# Nanobody variants against a heavy metal-associated domain protein

The target was a heavy metal-associated domain protein from Prevotellaceae.

Target sequence: MKKMVLALAALLCMGAANAKTVKTTFEVNGNCENMCKPTIEKAAQRVPGVVSAKWNVKTHQLSLVYNDTQTSPEKVQKAIAAKGYDAGKVRATDAAYNSLHKCCQYKRK

Starting nanobody, numbered sequentially rather than by an antibody scheme: QLQLVESGGGLVQAGGSMRLSCAASRNIDDFRLGWHRQAPGKQRELVAKITDDIPYYADSVKGRFTISRDNTKNTVYLQMNSLKVEDTAVYYCAAVDRDDMIIYWGQGTQVTVSS

The two are predicted to dock like this:
């Protein structure tokens, strides 16, 4: 009992420090509220472990709340880039970008 | 401040069903709602969420669990069918404010699935 109690207490302390719901932000390119925003947010929200995602068309910032043991910002960025939107340091392929509606084809750098 | 209180947990046999409820202290229209769980010795995981009336599920529960909400009662539900022993956990209700993205947690309800 004492050995198991001590081990459990240590695990709880380490678990609390490592298992978090975390908020972060990163840039996602896009240019419109009515087409880009729903597509970008849906791509993020489908990633397992994402709690919530909100993209601001004016700042190009995606706010992400996620479980850090289930996913990461990079996994979310890859899911968004697969839909044609450059996200963080992940560049969408030219094919995915060119598949966007013309009104969604933002200027790439 | 938002307070969340879970109820409906308890002991259930494998293969059985259980419905969890989460009552919010105020209107939930502007919140994104979800259920998380933490099994003994494991890290908390997102199980189900509803965003803009679209539900999303972890692969381990898809087809067995259903999330829903009733905004007139400020309540979110988790219907759990075909329960397995591995579903044994403390289940937590969570709400994320749509505007500032702050997350609020309930205190949890224990679900124990016996074989």
């Amino acid at each position: 009992m004492k050995k198991m109690v001590l081990a459990l207490a240590a695990l709880l302390c380490m678990g609390a420090a490592n298992a978090k719901t975390v908020k972060t932000t990163f840039e996602v390119n896009g240019n419109c509220e009515n087409m880009c925003k729903p597509t970008i947010e849906k791509a993020a929200q489908r990633v397992p472990g994402v709690v919530s995602a909100k993209w601001n068309v004016k700042t190009h910032q995606l706010s992400l709340v996620y479980n850090d043991t289930q996913t990461s910002p990079e996994k979310v960025q890859k899911a968004i880039a697969a839909k044609g939107y450059d996200a963080g340091k992940v560049r969408a392929t030219d094919a995915a970008y060119n598949s966007l509606h013309k009104c969604c084809q933002y200027k790439r750098k | 401040q938002l307070q969340l209180v879970e109820s409906g947990g308890g002991l259930v046999q494998a293969g059985g069903s259980m419905r969890l409820s989460c009552a919010a202290s105020r209107n939930i229209d502007d919140f994104r709602l979800g259920w998380h769980r933490q099994a003994p010795g494991k890290q908390r995981e997102l199980v189900a969420k509803i965003t803009d009336d679209i539900p999303y599920y972890a692969d381990s529960v898809k087809g067995r669990f259903t999330i829903s909400r009733d905004n007139t009662k400020n309540t979110v539900y988790l219907q759990m069918n075909s329960l397995k022993v591995e579903d044994t956990a403390v289940y937590y209700c969570a709400a994320v404010d749509r505007d500032d993205m702050i997350i609020y947690w309930g205190q949890g309800t224990q679900v124990t699935v016996s074989s």

All structures and binding outcomes here were computed predictions, and none was measured in an experiment.

## Candidate 1

Thr51→Ile, in the binder's CDR2, left predicted affinity about the same. Both side chains rested against target Gln45, so the threonine hydroxyl seemed dispensable. Binder Arg32 gained a hydrogen bond to that glutamine, while binder Lys49 and Tyr56 lost some packing. The starting design remained the running best.

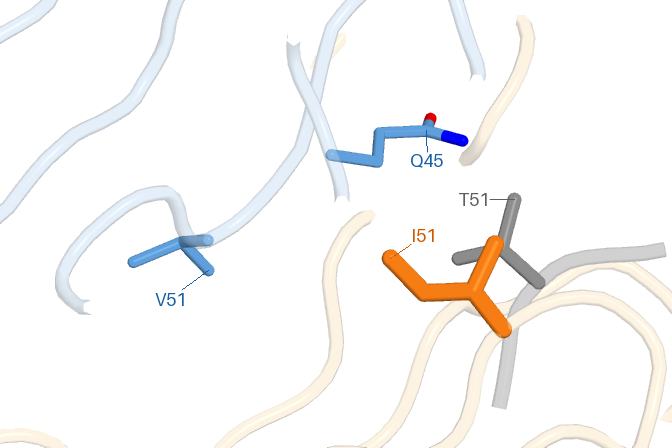
Thr51→Ile beside target Gln45 and Val51, with the old side chain gray, the new one orange and target residues blue. Only one of the repeated predictions is pictured each time, with dashes for its possible hydrogen bonds; the text counts only contacts that most of the models share.

## Candidate 2

The CDR3 replacements Arg98→His, Asp99→Ala and Asp100→Leu made predicted affinity much lower. In the running best, binder Arg98 grazed target Lys54, while Asp99 and Asp100 hydrogen-bonded through their backbones to target Lys54 and Lys23, respectively. The candidate could not be placed reliably on the target. Removing acidic side chains near those lysines may have contributed.

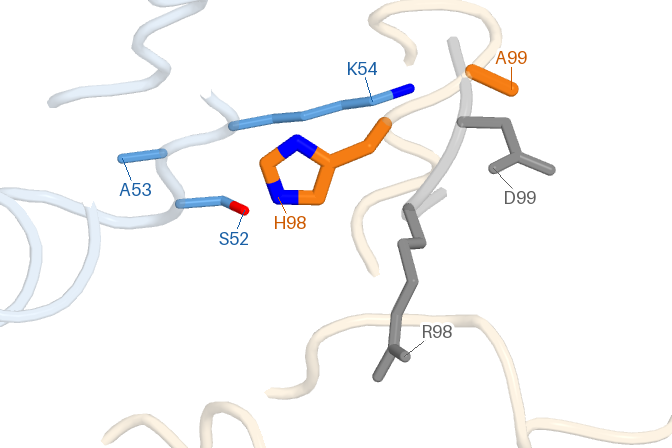
Arg98→His and Asp99→Ala laid onto the earlier pose, with target Ser52, Ala53 and Lys54.

## Candidate 3

Arg98→Lys, Asp99→Leu and Ile103→Val, all in CDR3, were together expected to hurt greatly. Binder Ile103 had only brushed target Thr21 and Val51, and lysine preserved the charge at binder position 98. Leucine for aspartate was the sharpest chemical change, but with no dependable model of the complex, the cause stayed open.

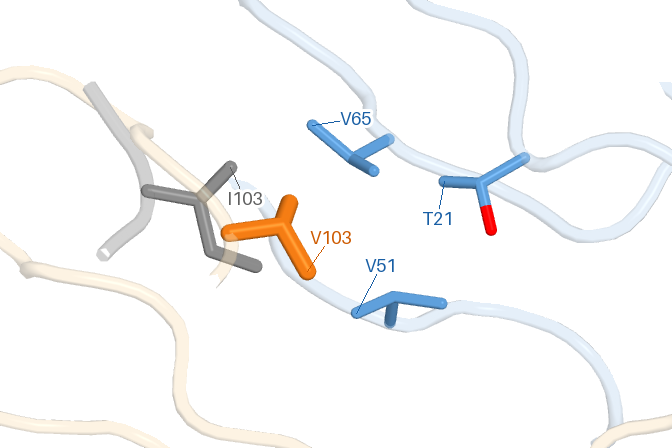
Ile103→Val near target Thr21, Val51 and Val65.

## Candidate 4

With Arg98→Tyr, Asp99→Asn and Asp100→Glu, predicted affinity was far lower. No convincing binding arrangement emerged. The binder's aspartates had bonded to the target lysines through backbone atoms, so their side chains may have mattered indirectly, through loop shape or charge.

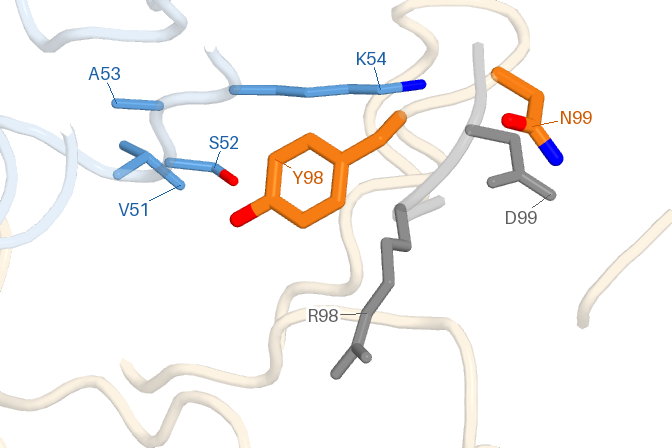
Arg98→Tyr and Asp99→Asn overlaid on the earlier pose, with target Val51 through Lys54.

## Candidate 5

Arg98→Tyr alone gave higher predicted affinity. Where arginine had hardly reached target Lys54, tyrosine packed against it and target Glu41, hydrogen-bonded to the glutamate, and made a backbone hydrogen bond to the lysine. An aromatic ring with a polar tip plausibly suited these long, charged side chains. This became the running best, and it pointed to the aspartate replacements as the trouble in candidate 4.

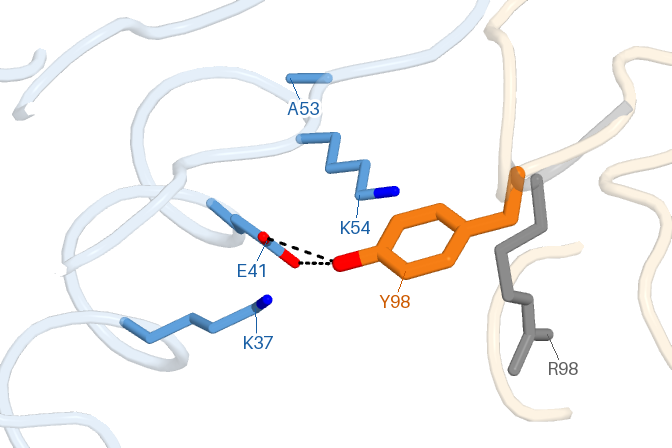
Arg98→Tyr among target Lys37, Glu41, Ala53 and Lys54.

## Candidate 6

Arg32→Asp in CDR1, with Thr51→Ile and Pro55→Ala in CDR2, was expected to hurt. Binder Asp32 kept the contacts with target Ser52 but lacked arginine's salt bridge to target Glu41 and hydrogen bond to the target's Ala53 backbone. Binder Tyr98 also stopped packing against that glutamate, and binder Asp99 lost its bond to target Lys54. These losses offered a likely explanation, since binder position 51 still met target Gln45 and position 55 had no lasting contact in either form.

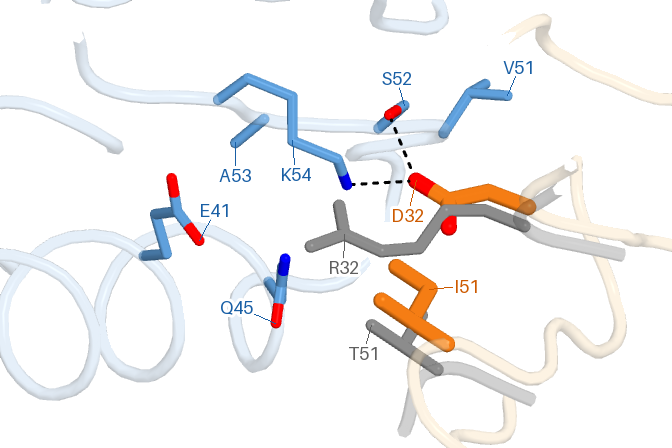
Arg32→Asp and Thr51→Ile with target Glu41, Gln45 and Val51 through Lys54.

## Candidate 7

Predicted affinity fell steeply with Arg32→Phe, Thr51→Asp and Tyr56→Gly. Phenylalanine could not supply the polar bonds of binder Arg32, aspartate put a charge where threonine had met target Gln45, and glycine removed a CDR2 ring that had lain against target Gln45 and Arg46. Any of these might have mattered, but the modelled complex was too uncertain to tell.

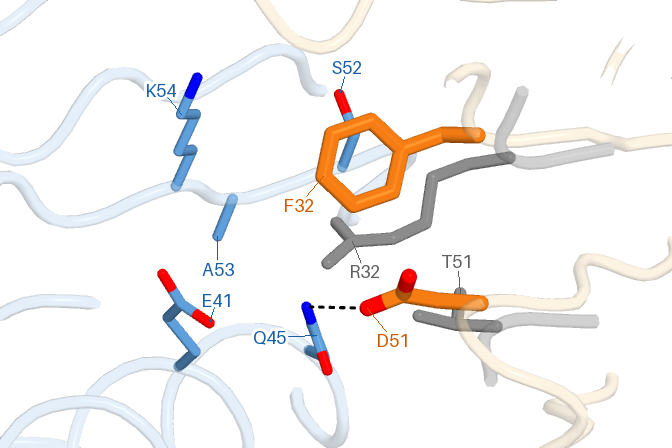
Arg32→Phe and Thr51→Asp near target Glu41, Gln45 and Ser52 through Lys54.

## Candidate 8

Thr51→Ile, now on the Tyr98 background, made no appreciable difference to predicted affinity. The contact with target Gln45 persisted. Binder Lys49 gained a hydrogen bond to the target's Val47 backbone, and binder Val96 gained packing against target Val51 and Val65, but binder Arg32 lost its salt bridge and hydrogen bonds. Gains and losses may have cancelled, and the replacement was not kept.

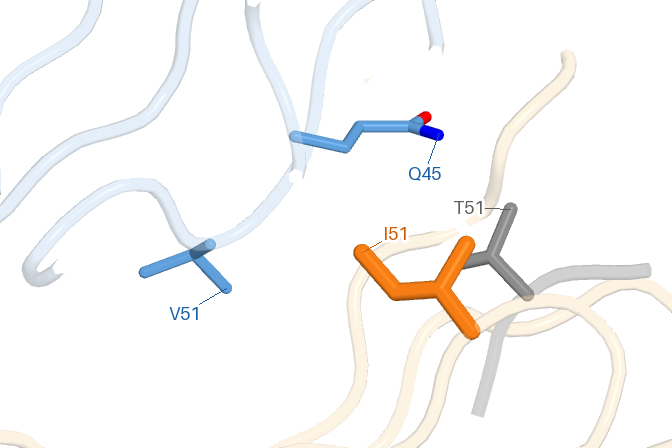
Thr51→Ile next to target Gln45 and Val51.

## Candidate 9

Combining Thr51→Ile, Asp99→Glu and Ile103→Leu was expected to help. Binder Leu103 settled against target Thr21, which isoleucine had only skimmed. Glu99 kept the binder's negative charge and backbone bond to target Lys54, and Ile51 stayed against target Gln45.

Elsewhere, binder Lys49 bonded to the target's Val47 backbone, and binder Val96 and Met101 reached target Val51 and Leu64, respectively. Binder Arg32 lost its bonds to target Glu41 and Ala53, and Lys49 its packing against target Val51. A better nonpolar fit may have outweighed those losses, though no single replacement could be credited. All three were carried into the new running best.

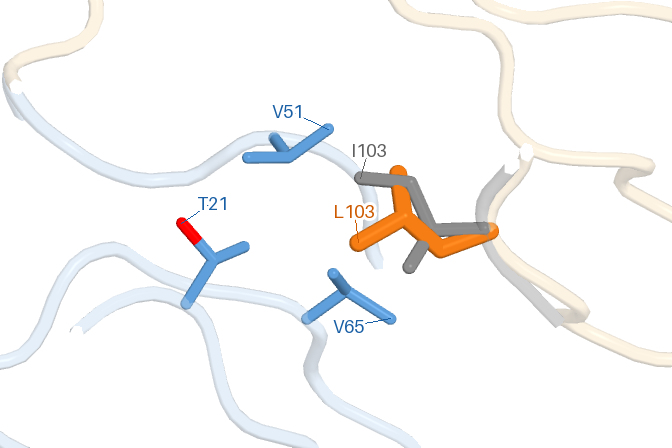
Ile103→Leu beside target Thr21, Val51 and Val65.

## Candidate 10

Arg32→Gln, Tyr98→Val and Met101→His lowered predicted affinity sharply. Binder Met101, in CDR3, had spread across the target's strands, touching Lys23, Ser52 through Lys54, and Ser63 through Val65. A rigid, polar histidine probably fitted that surface less well, and valine lacked tyrosine's reach toward target Glu41. The candidate had no trustworthy placement in which to check either idea.

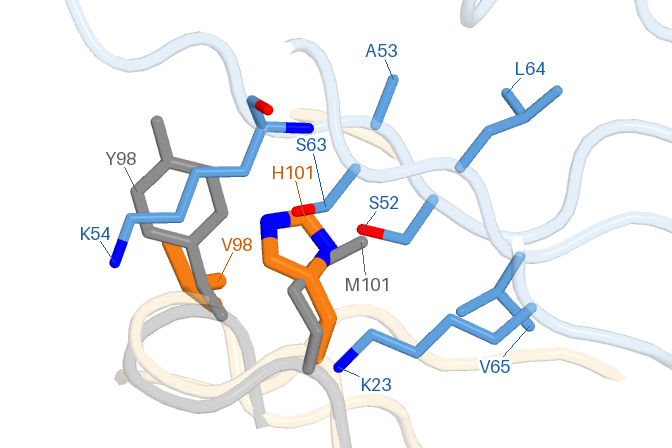
Met101→His and Tyr98→Val laid onto the earlier pose, with target Lys23, Ser52 through Lys54, and Ser63 through Val65.

## Candidate 11

Tyr56→Ala, Tyr98→Ala and Glu99→Arg were expected to hurt severely. Binder Ala56 no longer reached target Arg46, while Ala98 lost target Glu41 and scarcely met target Lys54. Binder Arg99 retained the backbone bond to that lysine but brought a like charge into its neighbourhood. The missing rings and the charge reversal could both have contributed.

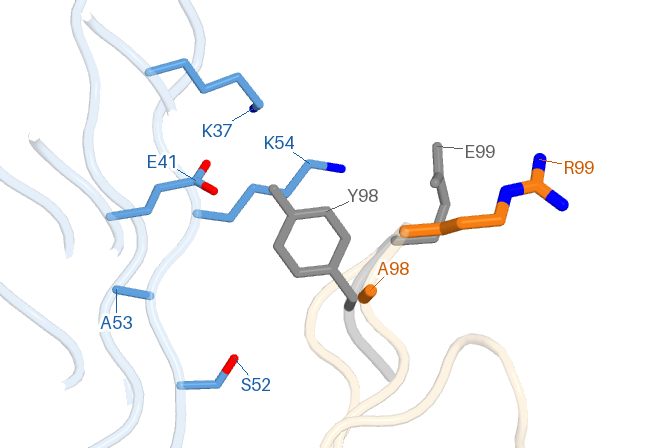
Tyr98→Ala and Glu99→Arg with target Lys37, Glu41 and Ser52 through Lys54.

## Candidate 12

Predicted affinity was much lower after Arg32→Phe, Tyr98→Arg and Asp100→Thr. Binder Phe32 still touched target Ser52, and Thr100 kept the backbone bond to target Lys23. The clearest change was at binder position 98, where arginine held only the backbone bond to target Lys54 and did not engage target Glu41. The contacts that binder Lys49, Val96 and Met101 had gained in candidate 9 also disappeared.

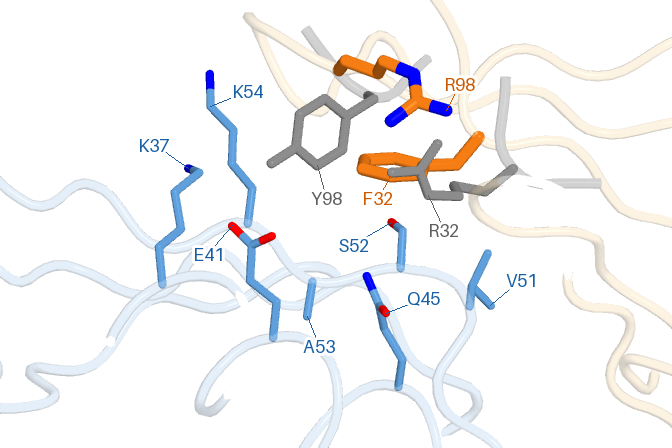
Tyr98→Arg and Arg32→Phe among target Lys37, Glu41, Gln45 and Val51 through Lys54.

## Candidate 13

Arg32→Phe, Tyr56→Gly and Tyr98→Arg gave lower predicted affinity. Binder Phe32 stayed against target Ser52, Arg98 again missed target Glu41, and Gly56 gave up the contact with target Arg46. The drop was smaller than in candidate 12, hinting that the binder's Asp100 mattered more than its Tyr56 on this background, although the contacts did not explain why.

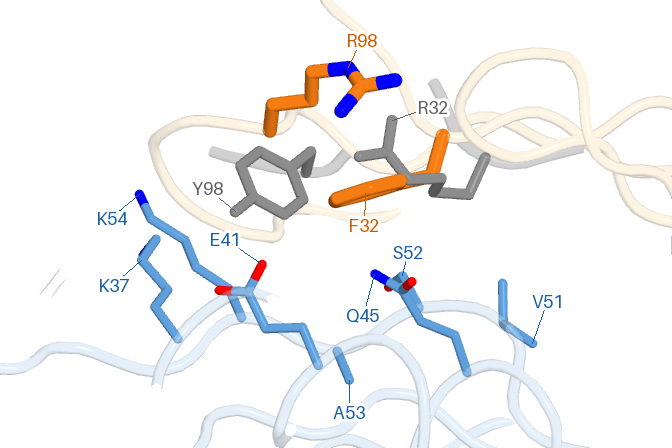
Arg32→Phe and Tyr98→Arg with target Lys37, Glu41, Gln45 and Val51 through Lys54.

## Candidate 14

Together, Ile51→Asp, Tyr98→Ser and Asp100→Tyr were expected to hurt substantially. The binder's position on the target became uncertain. Possible causes included a charge where isoleucine had met target Gln45, a serine too short to span target Glu41 and Lys54, and the loss of an acid near target Lys23.

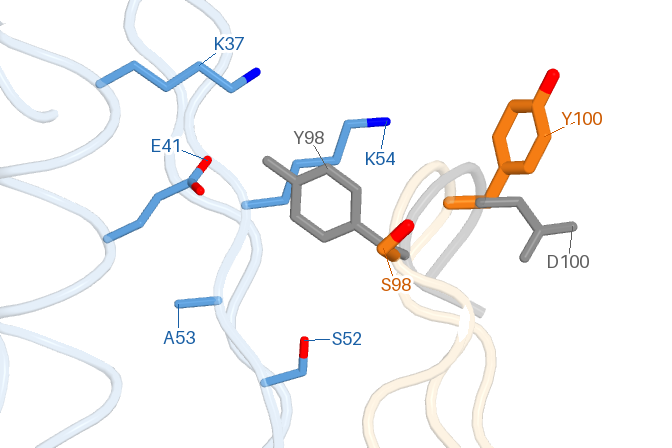
Tyr98→Ser and Asp100→Tyr overlaid on the earlier pose, with target Lys37, Glu41 and Ser52 through Lys54.

## Candidate 15

On its own, Tyr98→Arg made predicted affinity far lower. Without the ring that had lain against target Glu41 and Lys54, no reliable complex was predicted. As in candidate 5, tyrosine was favored over arginine while the binder carried Arg32, perhaps partly because another positive charge was poorly tolerated near the target's lysines.

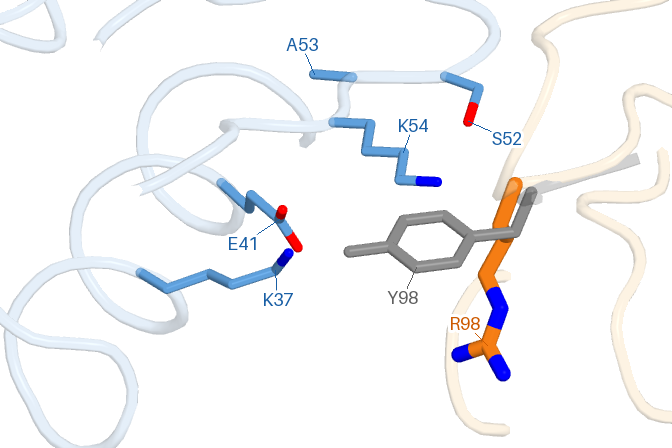
Tyr98→Arg laid onto the earlier pose, with target Lys37, Glu41 and Ser52 through Lys54.

## Candidate 16

The single replacement Arg32→Asp was expected to hurt. Binder Asp32 added a hydrogen bond to target Ser52 and a salt bridge to target Lys54. However, binder Tyr98 lost its hydrogen bond to target Glu41, Lys49 its bond to target Val47, and Val96 its packing against target Val51. The new charge pair apparently did not repay the disturbance around it.

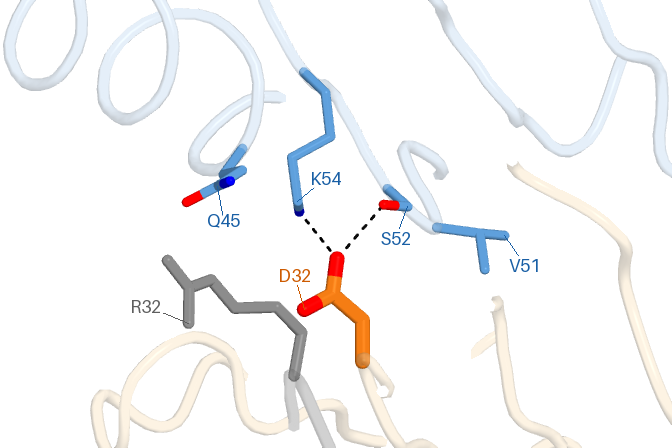
Arg32→Asp near target Gln45, Val51, Ser52 and Lys54.

## Candidate 17

With Arg32→Asp, Ile54→Arg and Tyr98→Arg, predicted affinity was higher. In the binder's CDR2, Ile54 had made no lasting contact, whereas the longer Arg54 lay against Lys42 and hydrogen-bonded to Gln45 on the target's helix. Binder Arg98 now formed a salt bridge with target Glu41, bonded to the target's Ala53 backbone, and kept the packing and backbone bond with target Lys54, despite the like charge of target Lys37 nearby. Binder Asp32 hydrogen-bonded to target Ser52. Binder Tyr56 regained target Gln45, while some packing elsewhere was lost.

Asp32 and Arg98 had each lowered predicted affinity alone, so their effects depended on context. The aspartate may have balanced the arginine's charge, or Arg54 may have steadied the binder, but no candidate separated these possibilities. All three replacements entered the running best.

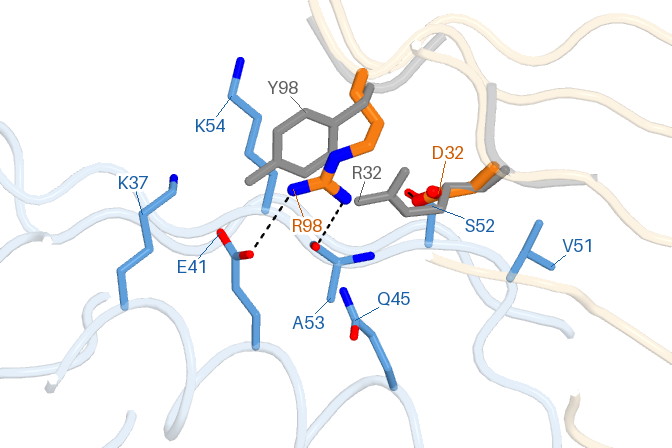
Tyr98→Arg and Arg32→Asp among target Lys37, Glu41, Gln45 and Val51 through Lys54.

## Candidate 18

Lys49→Gln, Arg98→Gln and Met101→His brought a large fall in predicted affinity. Binder Lys49, in CDR2, had bonded to the backbone of target Gln45, Val47 and Val50, a role suited to its long, charged side chain. Glutamine at binder position 98 could not form the salt bridge to target Glu41, and histidine again replaced the methionine covering the target's strands. No credible arrangement was found, and the blame could not be divided.

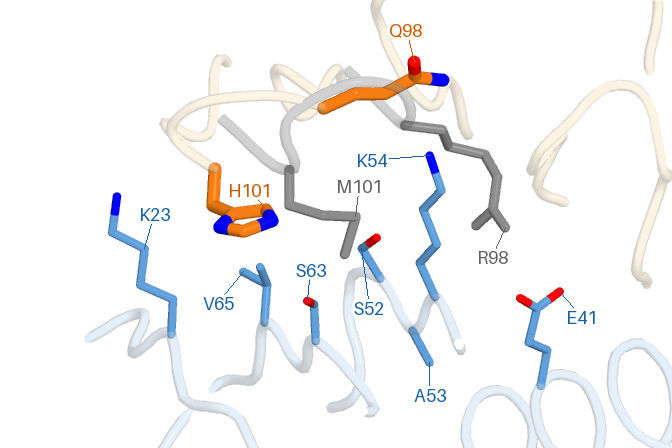
Met101→His and Arg98→Gln with target Lys23, Glu41, Ser52 through Lys54, Ser63 and Val65.

## The overall best design

Candidate 17 ranked highest, with predicted affinity far above that of the starting design. It differed from the start by Arg32→Asp, Thr51→Ile, Ile54→Arg, Asp99→Glu and Ile103→Leu, with position 98 back at arginine, and its interface was predicted with confidence.

Final sequence: QLQLVESGGGLVQAGGSMRLSCAASRNIDDFDLGWHRQAPGKQRELVAKIIDDRPYYADSVKGRFTISRDNTKNTVYLQMNSLKVEDTAVYYCAAVDREDMILYWGQGTQVTVSS

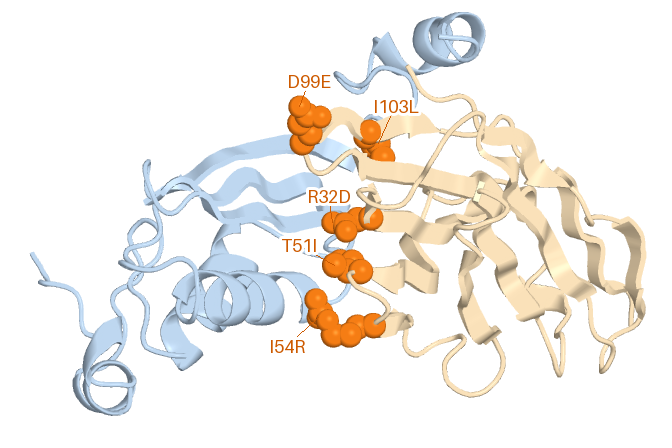
The whole final complex, with the target pale blue, the binder pale orange and side chains that differ from the start as orange spheres.

## What the predictions favored

The predictions favored a large side chain at binder position 98 that engaged both target Glu41 and Lys54. Tyrosine did so alongside binder Arg32, whereas arginine did so only alongside binder Asp32 and Arg54, making those positions best chosen as a set.

Against the target's strands, the favored binder had nonpolar Val96, Met101, Leu103 and Trp105, with acidic residues at 99 and 100 whose backbones bonded to target lysines. Along the target's helix and adjoining loop, it used Lys49 for hydrogen bonds to the backbone, Arg54 for polar reach, and Ile51 and Tyr56 for packing, although threonine served about equally at 51. Binder framework residues Gln43, Arg44 and Leu46 also met the target but were never varied.

The predictions argued against introducing Asp32 or Arg98 singly into the binder. They also disfavored combinations that put small residues at 56 or 98, aspartate at 51, glutamine at 49 or histidine at 101, or that removed the acid at 99 or 100, though none of those changes was tested alone.